# Substitutions in a nanobody against an archaeal PfkB domain protein

The target is a carbohydrate kinase PfkB domain-containing protein from a Euryarchaeota archaeon.

Target sequence: MAQAKRFLRVASTEGLLRFTAVVVATLGPRGSAIYSRDGKIRIPRVPPKRVVDVTGAGDAYRAGFYAGLSRGLDLRRCGILGSSVASFVVEAPGTQTHLPTWAQALSRARKFASF

Starting nanobody, numbered sequentially along the chain: QVQLVESGGGLVQAGGSLRLSCAVSGRTFSLNAVGWFRQAPGKEREFVAGIQLYADKTYVADSAKGRFTISRDNAKNSVYLQMDSLKPEDTALYYCAAANDYPEDFSEFDGDYAYWGQGTQVTVSS

Predicted complex (target, then binder):
């Protein structure tokens, strides 16, 4: 099964950085930020074509992030993939019926980093 | 904690070329964009060209399109501005600047360039 990975949703991240955790803070319209021992990375909001229902956007972000990790991508690219998957999910009501394919997630992500 | 050092400026005749270099050092992990700006005496600083560091995407201001090219050497942590077909109007102090923000469109980028170099003078004689 998956290795234990520590994702902590945190309003205050400074007290946790000494534990080598990776923290992702979602910022809504401002995208997200990833905190690690190497520093903070701003991740852009990957634009959806339209916003219909934000339900499940967090879970979609997490799924895209983990997909990047499982492929050995760095944290910046994992965050961009998370934002890309979320951008598709918010385009229609519900959650599981709008998951993009890998190719679709990459198509939007490639606007912000090479893959 | 980011340092930017420009080099490569100088005196050149109209029609000539120069390549400016911006060496980027320090805590560069957080940077997402680098831009070149210029300021002529008595004028406001203006954007010249920019690069998204991880997308290999560039923008060149209309006044420099077709003449200037921005590029990056990741191994040397450097960003370059190749300036060709130089005109006396290009005479200015040229600065590089770096941002933590992630611009999609440099012409409408409203984020802050948080770090600035000292500048390198370019003088184009007629």
């Amino acid at each position: 099964m998956a290795q234990a990975k520590r994702f902590l949703r945190v309003a205050s991240t400074e007290g946790l950085l000494r534990f080598t955790a990776v923290v992702v803070a979602t910022l809504g319209p401002r995208g997200s930020a990833i905190y690690s021992r190497d520093g903070k990375i701003r991740i852009p909001r990957v634009p959806p074509k339209r916003v219909v229902d934000v339900t499940g956007a967090g879970d979609a972000y997490r799924a895209g992030f983990y997909a990047g990790l499982s492929r050995g991508l760095d944290l910046r690219r994992c965050g961009i993939l998370g934002s890309s998957v979320a951008s598709f999910v918010v385009e229609a009501p519900g959650t599981q019926t709008h998951l993009p394919t890998w190719a679709q997630a990459l198509s939007r992500a490639r606007k912000f980093a090479s893959f | 904690q980011v340092q930017l050092v420009e080099s490569g400026g100088g005196l050149v005749q109209a029609g000539g070329s120069l390549r400016l270099s911006c060496a980027v050092s320090g805590r560069t992990f957080s940077l997402n964009a680098v831009g070149w700006f210029r300021q002529a005496p008595g004028k406001e600083r203006e954007f010249v060209a920019g690069i998204q560091l991880y997308a290999d995407k560039t923008y060149v201001a209309d006044s420099a399109k077709g003449r200037f090219t921005i590029s990056r050497d990741n191994a040397k942590n450097s960003v370059y501005l190749q300036m060709d077909s130089l005109k006396p109007e290009d005479t200015a102090l040229y600065y590089c600047a770096a941002a933590n923000d992630y611009p999609e469109d440099f012409s409408e980028f409203d984020g802050d360039y948080a770090y600035w170099g000292q500048g390198t003078q370019v003088t184009v004689s007629s």

All structures and binding effects here are computed rather than measured, so they may be mistaken.

## Step 1: V34M and Q52Y

With V34M in CDR1 and Q52Y in CDR2, predicted affinity increases greatly. The binder's Gln52 only grazes target Lys111 and Phe112, whereas Tyr52 packs against both. An aromatic ring suits a surface made of a phenyl group and a lysine's hydrocarbon stem. Neither valine nor methionine at position 34 steadily touches the target, so Tyr52 is the likelier cause, though its effect is not isolated. Both substitutions carry forward.

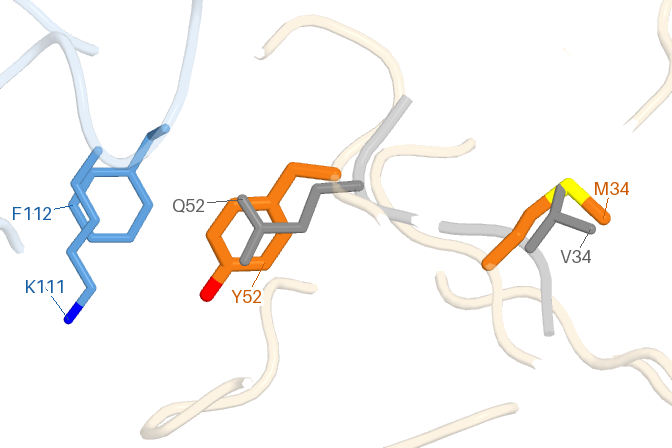
Q52Y and V34M, with old side chains in gray, new ones in orange, and target Lys111 and Phe112 in blue. These views use one predicted model apiece and draw its polar contacts as dashes; only those that persist from model to model count as bonds in the text.

## Step 2: F29W and L31Y

The CDR1 pair F29W and L31Y brings a large predicted loss and is dropped. Binder Phe29 rests against target Asp38, Gly39 and Ile41, and its backbone hydrogen-bonds to target Arg76, which binder Leu31 brushes. The variant cannot be placed reliably, so its contacts are unknown, but the bigger side chains may crowd this patch.

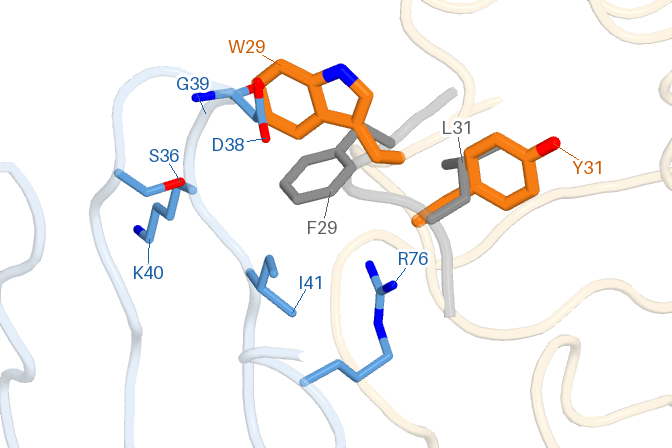
F29W and L31Y, laid onto the earlier pose beside target Asp38, Gly39, Ile41 and Arg76.

## Step 3: Y54L and D101Y

A variant with Y54L and D101Y is predicted to bind far worse than the best design so far. Tyr54 in CDR2 packs against and hydrogen-bonds to target Arg76, while its backbone bonds to target Arg77 and Ser114. Asp101 in CDR3 forms a salt bridge with target Arg42. No dependable complex emerges, plausibly because leucine lacks the ring and hydroxyl, and tyrosine lacks the negative charge.

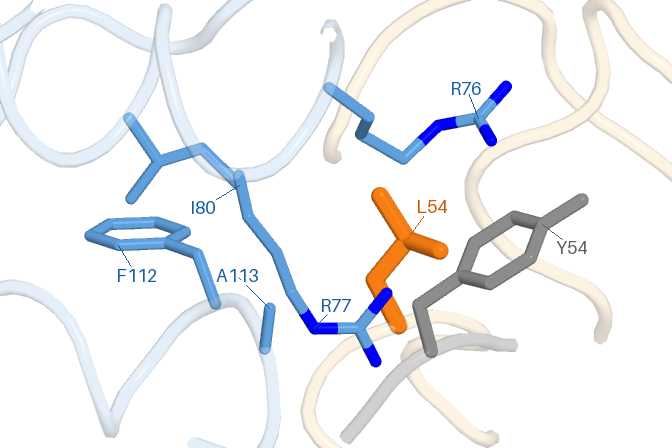
Y54L on the earlier pose, near target Arg76, Arg77 and Ile80.

## Step 4: Y52H and Y59F

Predicted affinity decreases sharply with Y52H and Y59F, both in CDR2. Binder Tyr52 lies against target Lys111 and Phe112, while binder Tyr59 just reaches that lysine. The new arrangement is uncertain. Histidine, smaller and more polar, may cover the patch poorly, although the missing hydroxyl at position 59 could also matter.

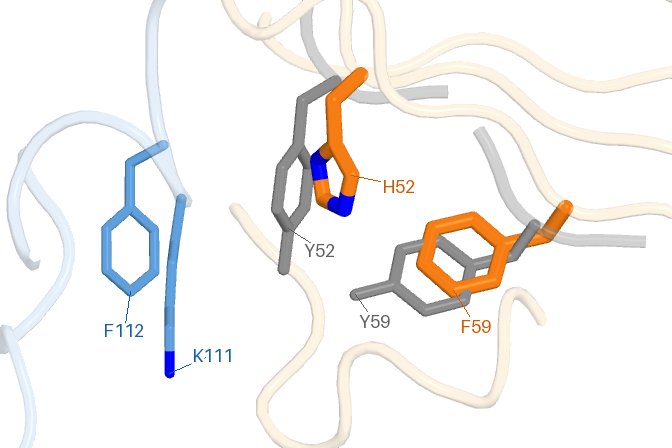
Y52H and Y59F with target Lys111 and Phe112.

## Step 5: N100R and D101S

Combining N100R and D101S in CDR3 gives a large predicted loss. Binder Asn100 lightly touches target Arg42, the salt-bridge partner of binder Asp101. The substitutions remove a negative charge and add a positive one near that arginine. Repulsion is a reasonable guess, with no reliable structure to confirm it.

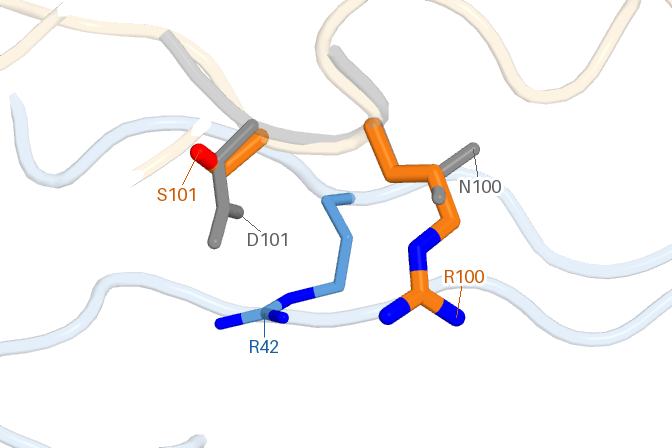
N100R and D101S, overlaid on the earlier pose next to target Arg42.

## Step 6: S30Q and Y52R

With S30Q in CDR1 and Y52R in CDR2, the nanobody is predicted to bind much worse. Its Gln30 skims target Lys40 and Arg76, just as serine does. Its Arg52 still meets target Phe112 but trades packing against target Lys111 for a hydrogen bond to that residue's backbone. Binder Phe29 also loses contact with target Gly39. The new bond apparently cannot offset reduced packing and a positive charge beside a lysine.

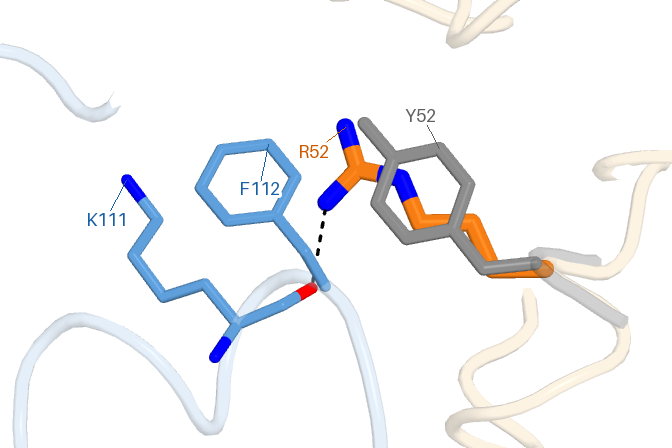
Y52R beside target Lys111 and Phe112.

## Step 7: Y54W and Y102F

The aromatic swaps Y54W and Y102F produce a steep predicted loss. Tyr102 in CDR3 sits against target Pro44 and Phe112, which phenylalanine could in principle also do. Tryptophan at binder position 54 may fit poorly against target Arg76, but the variant's placement is unresolved and either change could be responsible.

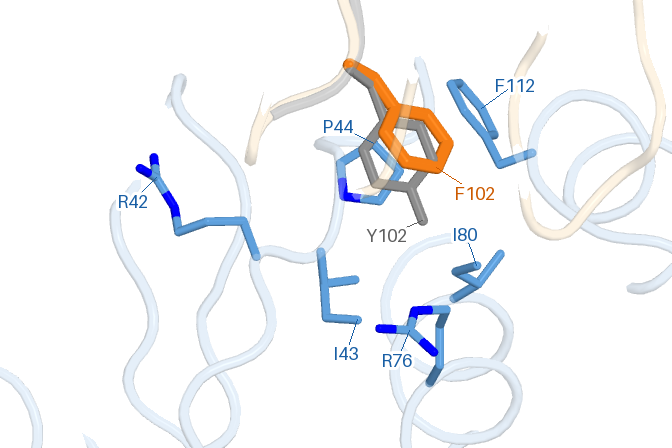
Y102F on the earlier pose, with target residues including Pro44 and Phe112.

## Step 8: S30K and E104P

Predicted affinity decreases greatly after S30K and E104P. In the best design so far, Ser30 hardly meets target Lys40 and Arg76, and Glu104 in CDR3 has no lasting contact, so the contacts do not explain why the variant lacks a clear binding position. Charge repulsion from lysine or a loop distorted by proline are possibilities.

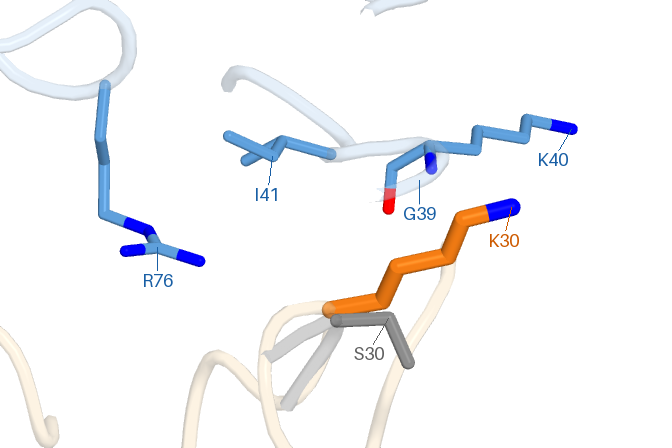
S30K, laid onto the earlier pose near target Lys40 and Arg76.

## Step 9: F29P and Y102K

F29P together with Y102K causes a large predicted loss. The binder gives up one ring at target Ile41 and another at target Pro44 and Phe112, and no trustworthy pose remains. Proline has little reach, and lysine brings charge to a nonpolar patch, so both probably pack less well.

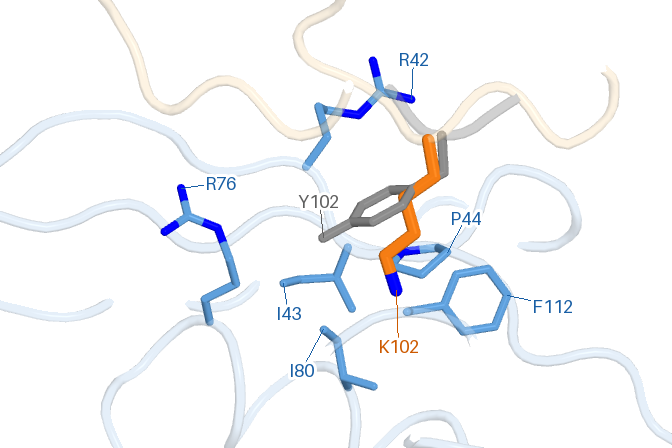
Y102K on the earlier pose, near target Arg42, Pro44 and Phe112.

## Step 10: Y52L and A55V

The CDR2 variant carrying Y52L and A55V is predicted to bind far worse. Binder Ala55 nestles against target Phe112 and Ala113, sharing the phenylalanine with binder Tyr52. Both replacements are hydrophobic, yet the complex becomes ill-defined, suggesting that shape matters here as well.

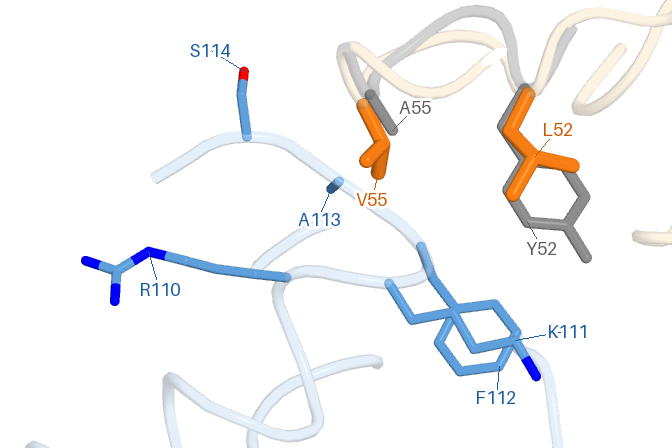
Y52L and A55V, overlaid on the earlier pose by target Lys111, Phe112 and Ala113.

## Step 11: F29K and Y54E

A large predicted loss follows F29K and Y54E. The charges look complementary, with lysine near target Asp38 and glutamate near target Arg76, but the variant finds no convincing placement. Any attraction seems insufficient to replace the packing of the original rings.

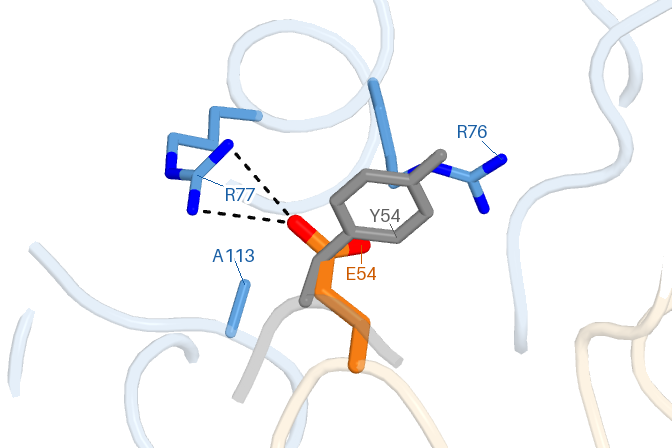
Y54E with target Arg76, Arg77 and Ala113.

## Step 12: N32D and D101I

With N32D and D101I, predicted affinity decreases steeply. Asn32 in CDR1 hydrogen-bonds to target Arg76 and the backbone of target Arg42. Aspartate lacks asparagine's hydrogen-bond donor, and isoleucine cannot keep binder Asp101's salt bridge. The new contacts are uncertain, but both links to Arg42 may be lost.

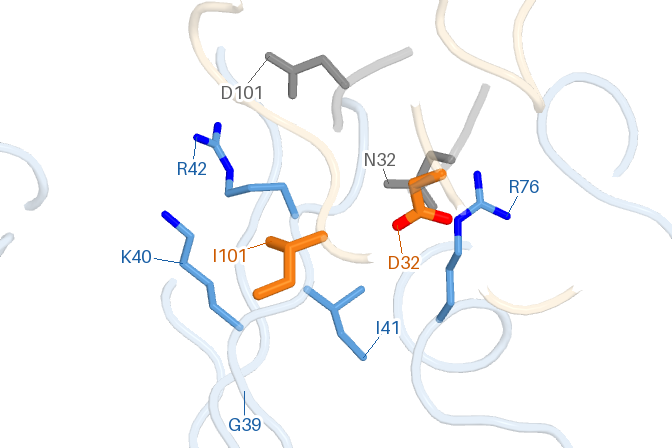
N32D and D101I near target Arg42 and Arg76.

## Step 13: Y54L and A55K

Pairing Y54L with A55K yields a large predicted loss. Leucine removes the binder's ring from target Arg76, and lysine puts a long, charged chain where alanine meets target Phe112 and Ala113. Either could explain the absence of a settled pose, even with binder Asp101 retained.

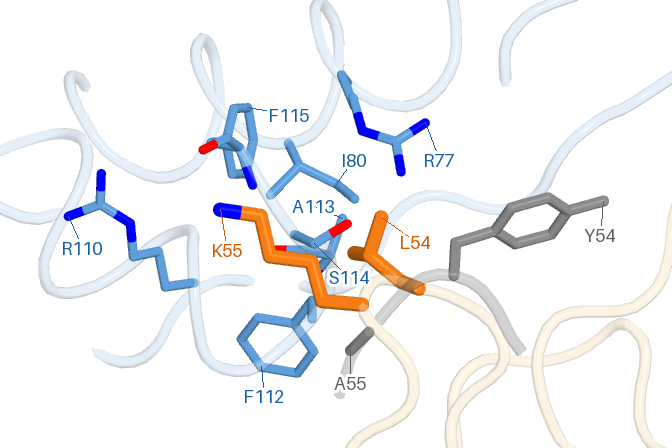
Y54L and A55K on the earlier pose, near target Arg77, Phe112 and Ala113.

## Step 14: Y54F and A55G

The nanobody with Y54F and A55G is predicted to bind much worse. It loses only the hydroxyl that can bond to target Arg76 and the methyl that meets target Phe112 and Ala113, yet it cannot be positioned with confidence. These small groups may matter directly, or glycine may loosen CDR2.

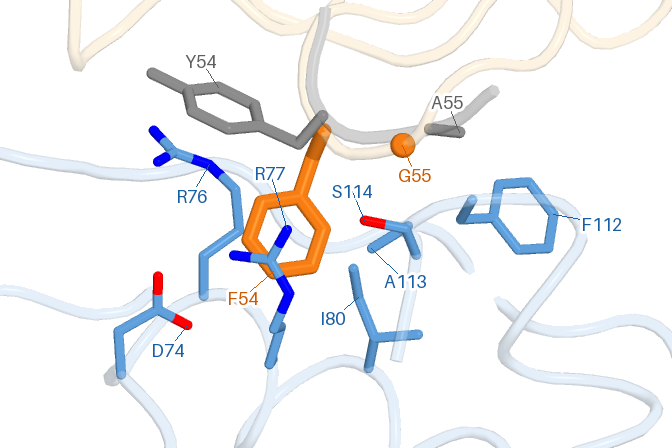
Y54F and A55G, laid onto the earlier pose beside target Arg76, Phe112 and Ala113.

## Step 15: K57T and E108D

K57T in CDR2 and E108D in CDR3 give a predicted gain, and both carry forward. Binder Lys57 has no persistent contact beforehand, whereas Thr57 packs against target Lys111 and hydrogen-bonds to its backbone. Short, neutral threonine may also relieve repulsion between the lysines. Binder position 108 makes no steady contact either way, so Thr57 is the more plausible contributor, though it is not tested alone.

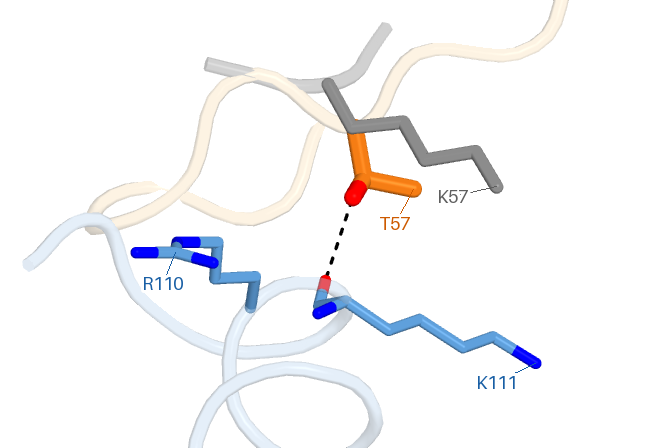
K57T beside target Arg110 and Lys111.

## Step 16: Y54I and Y102I

Against the new best design so far, Y54I and Y102I bring a large predicted loss. In that design, Tyr54 lies against target Arg76 and bonds through its backbone to target Ser114, while Tyr102 covers target Pro44 and Phe112. The variant has no credible pose, perhaps because branched isoleucines cannot mimic flat rings.

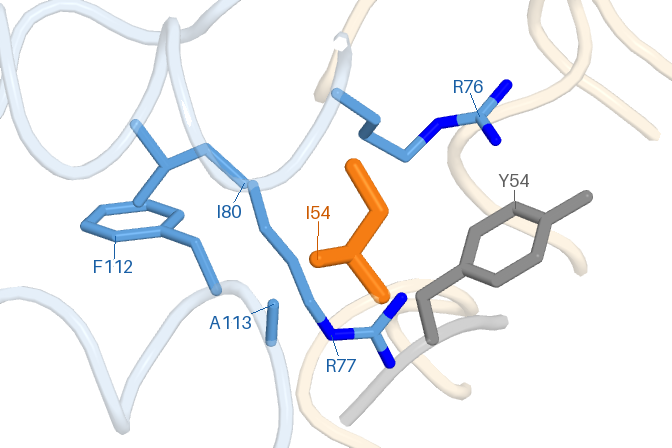
Y54I on the earlier pose, near target Arg76, Arg77 and Ile80.

## Step 17: F29P and N100D

Predicted affinity decreases greatly with F29P and N100D. Binder Pro29 keeps neither phenylalanine's packing nor its backbone bond to target Arg76, and binder Asp100 loses asparagine's light touch on target Arg42 despite its complementary charge. The nanobody shifts, and its Tyr54 loses a backbone hydrogen bond to target Ser114. Phe29 may therefore help orient the whole binder.

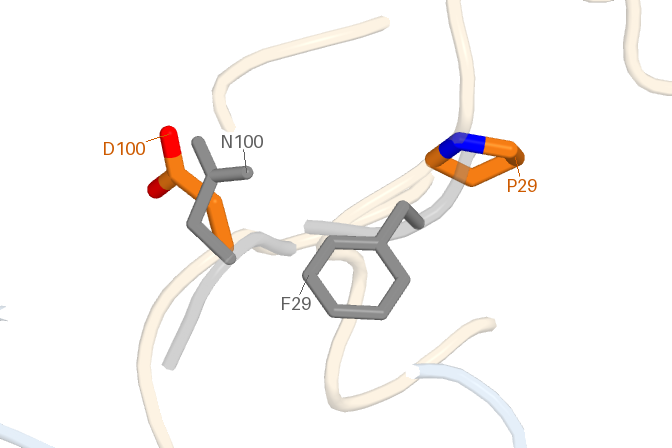
F29P and N100D, with the old binder laid onto the new pose and no target residue close enough to draw.

## What this target wants from a binder

The best design overall comes from step 15. It carries V34M, Q52Y, K57T and E108D and is predicted to bind far better than the starting nanobody.

Final sequence: QVQLVESGGGLVQAGGSLRLSCAVSGRTFSLNAMGWFRQAPGKEREFVAGIYLYADTTYVADSAKGRFTISRDNAKNSVYLQMDSLKPEDTALYYCAAANDYPEDFSDFDGDYAYWGQGTQVTVSS

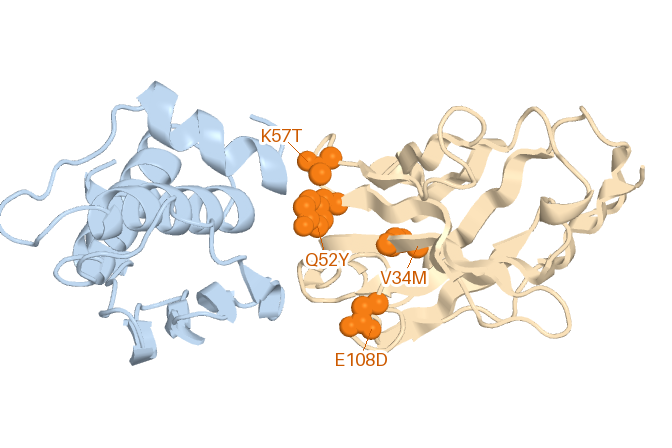
The final complex, with the target pale blue, the binder pale orange and side chains that differ from the start as orange spheres.

The predictions favor aromatic binder residues across the interface: Phe29 against target Asp38, Gly39 and Ile41; Tyr52 against target Lys111 and Phe112; Tyr54 against target Arg76; and Tyr102 against target Pro44 and Phe112. They also favor the binder's small Ala55 beside target Phe112 and Ala113. The preferred polar contacts link binder Asn32 to target Arg42 and Arg76, acidic binder Asp101 to target Arg42, and neutral binder Thr57 to the backbone of target Lys111.

The predictions disfavor replacing those rings, even with other aromatics, resizing Ala55, removing Asp101's charge, or adding positive charge near the target's lysines and arginines. Because every substitution comes paired with another, these preferences at individual positions remain inferences.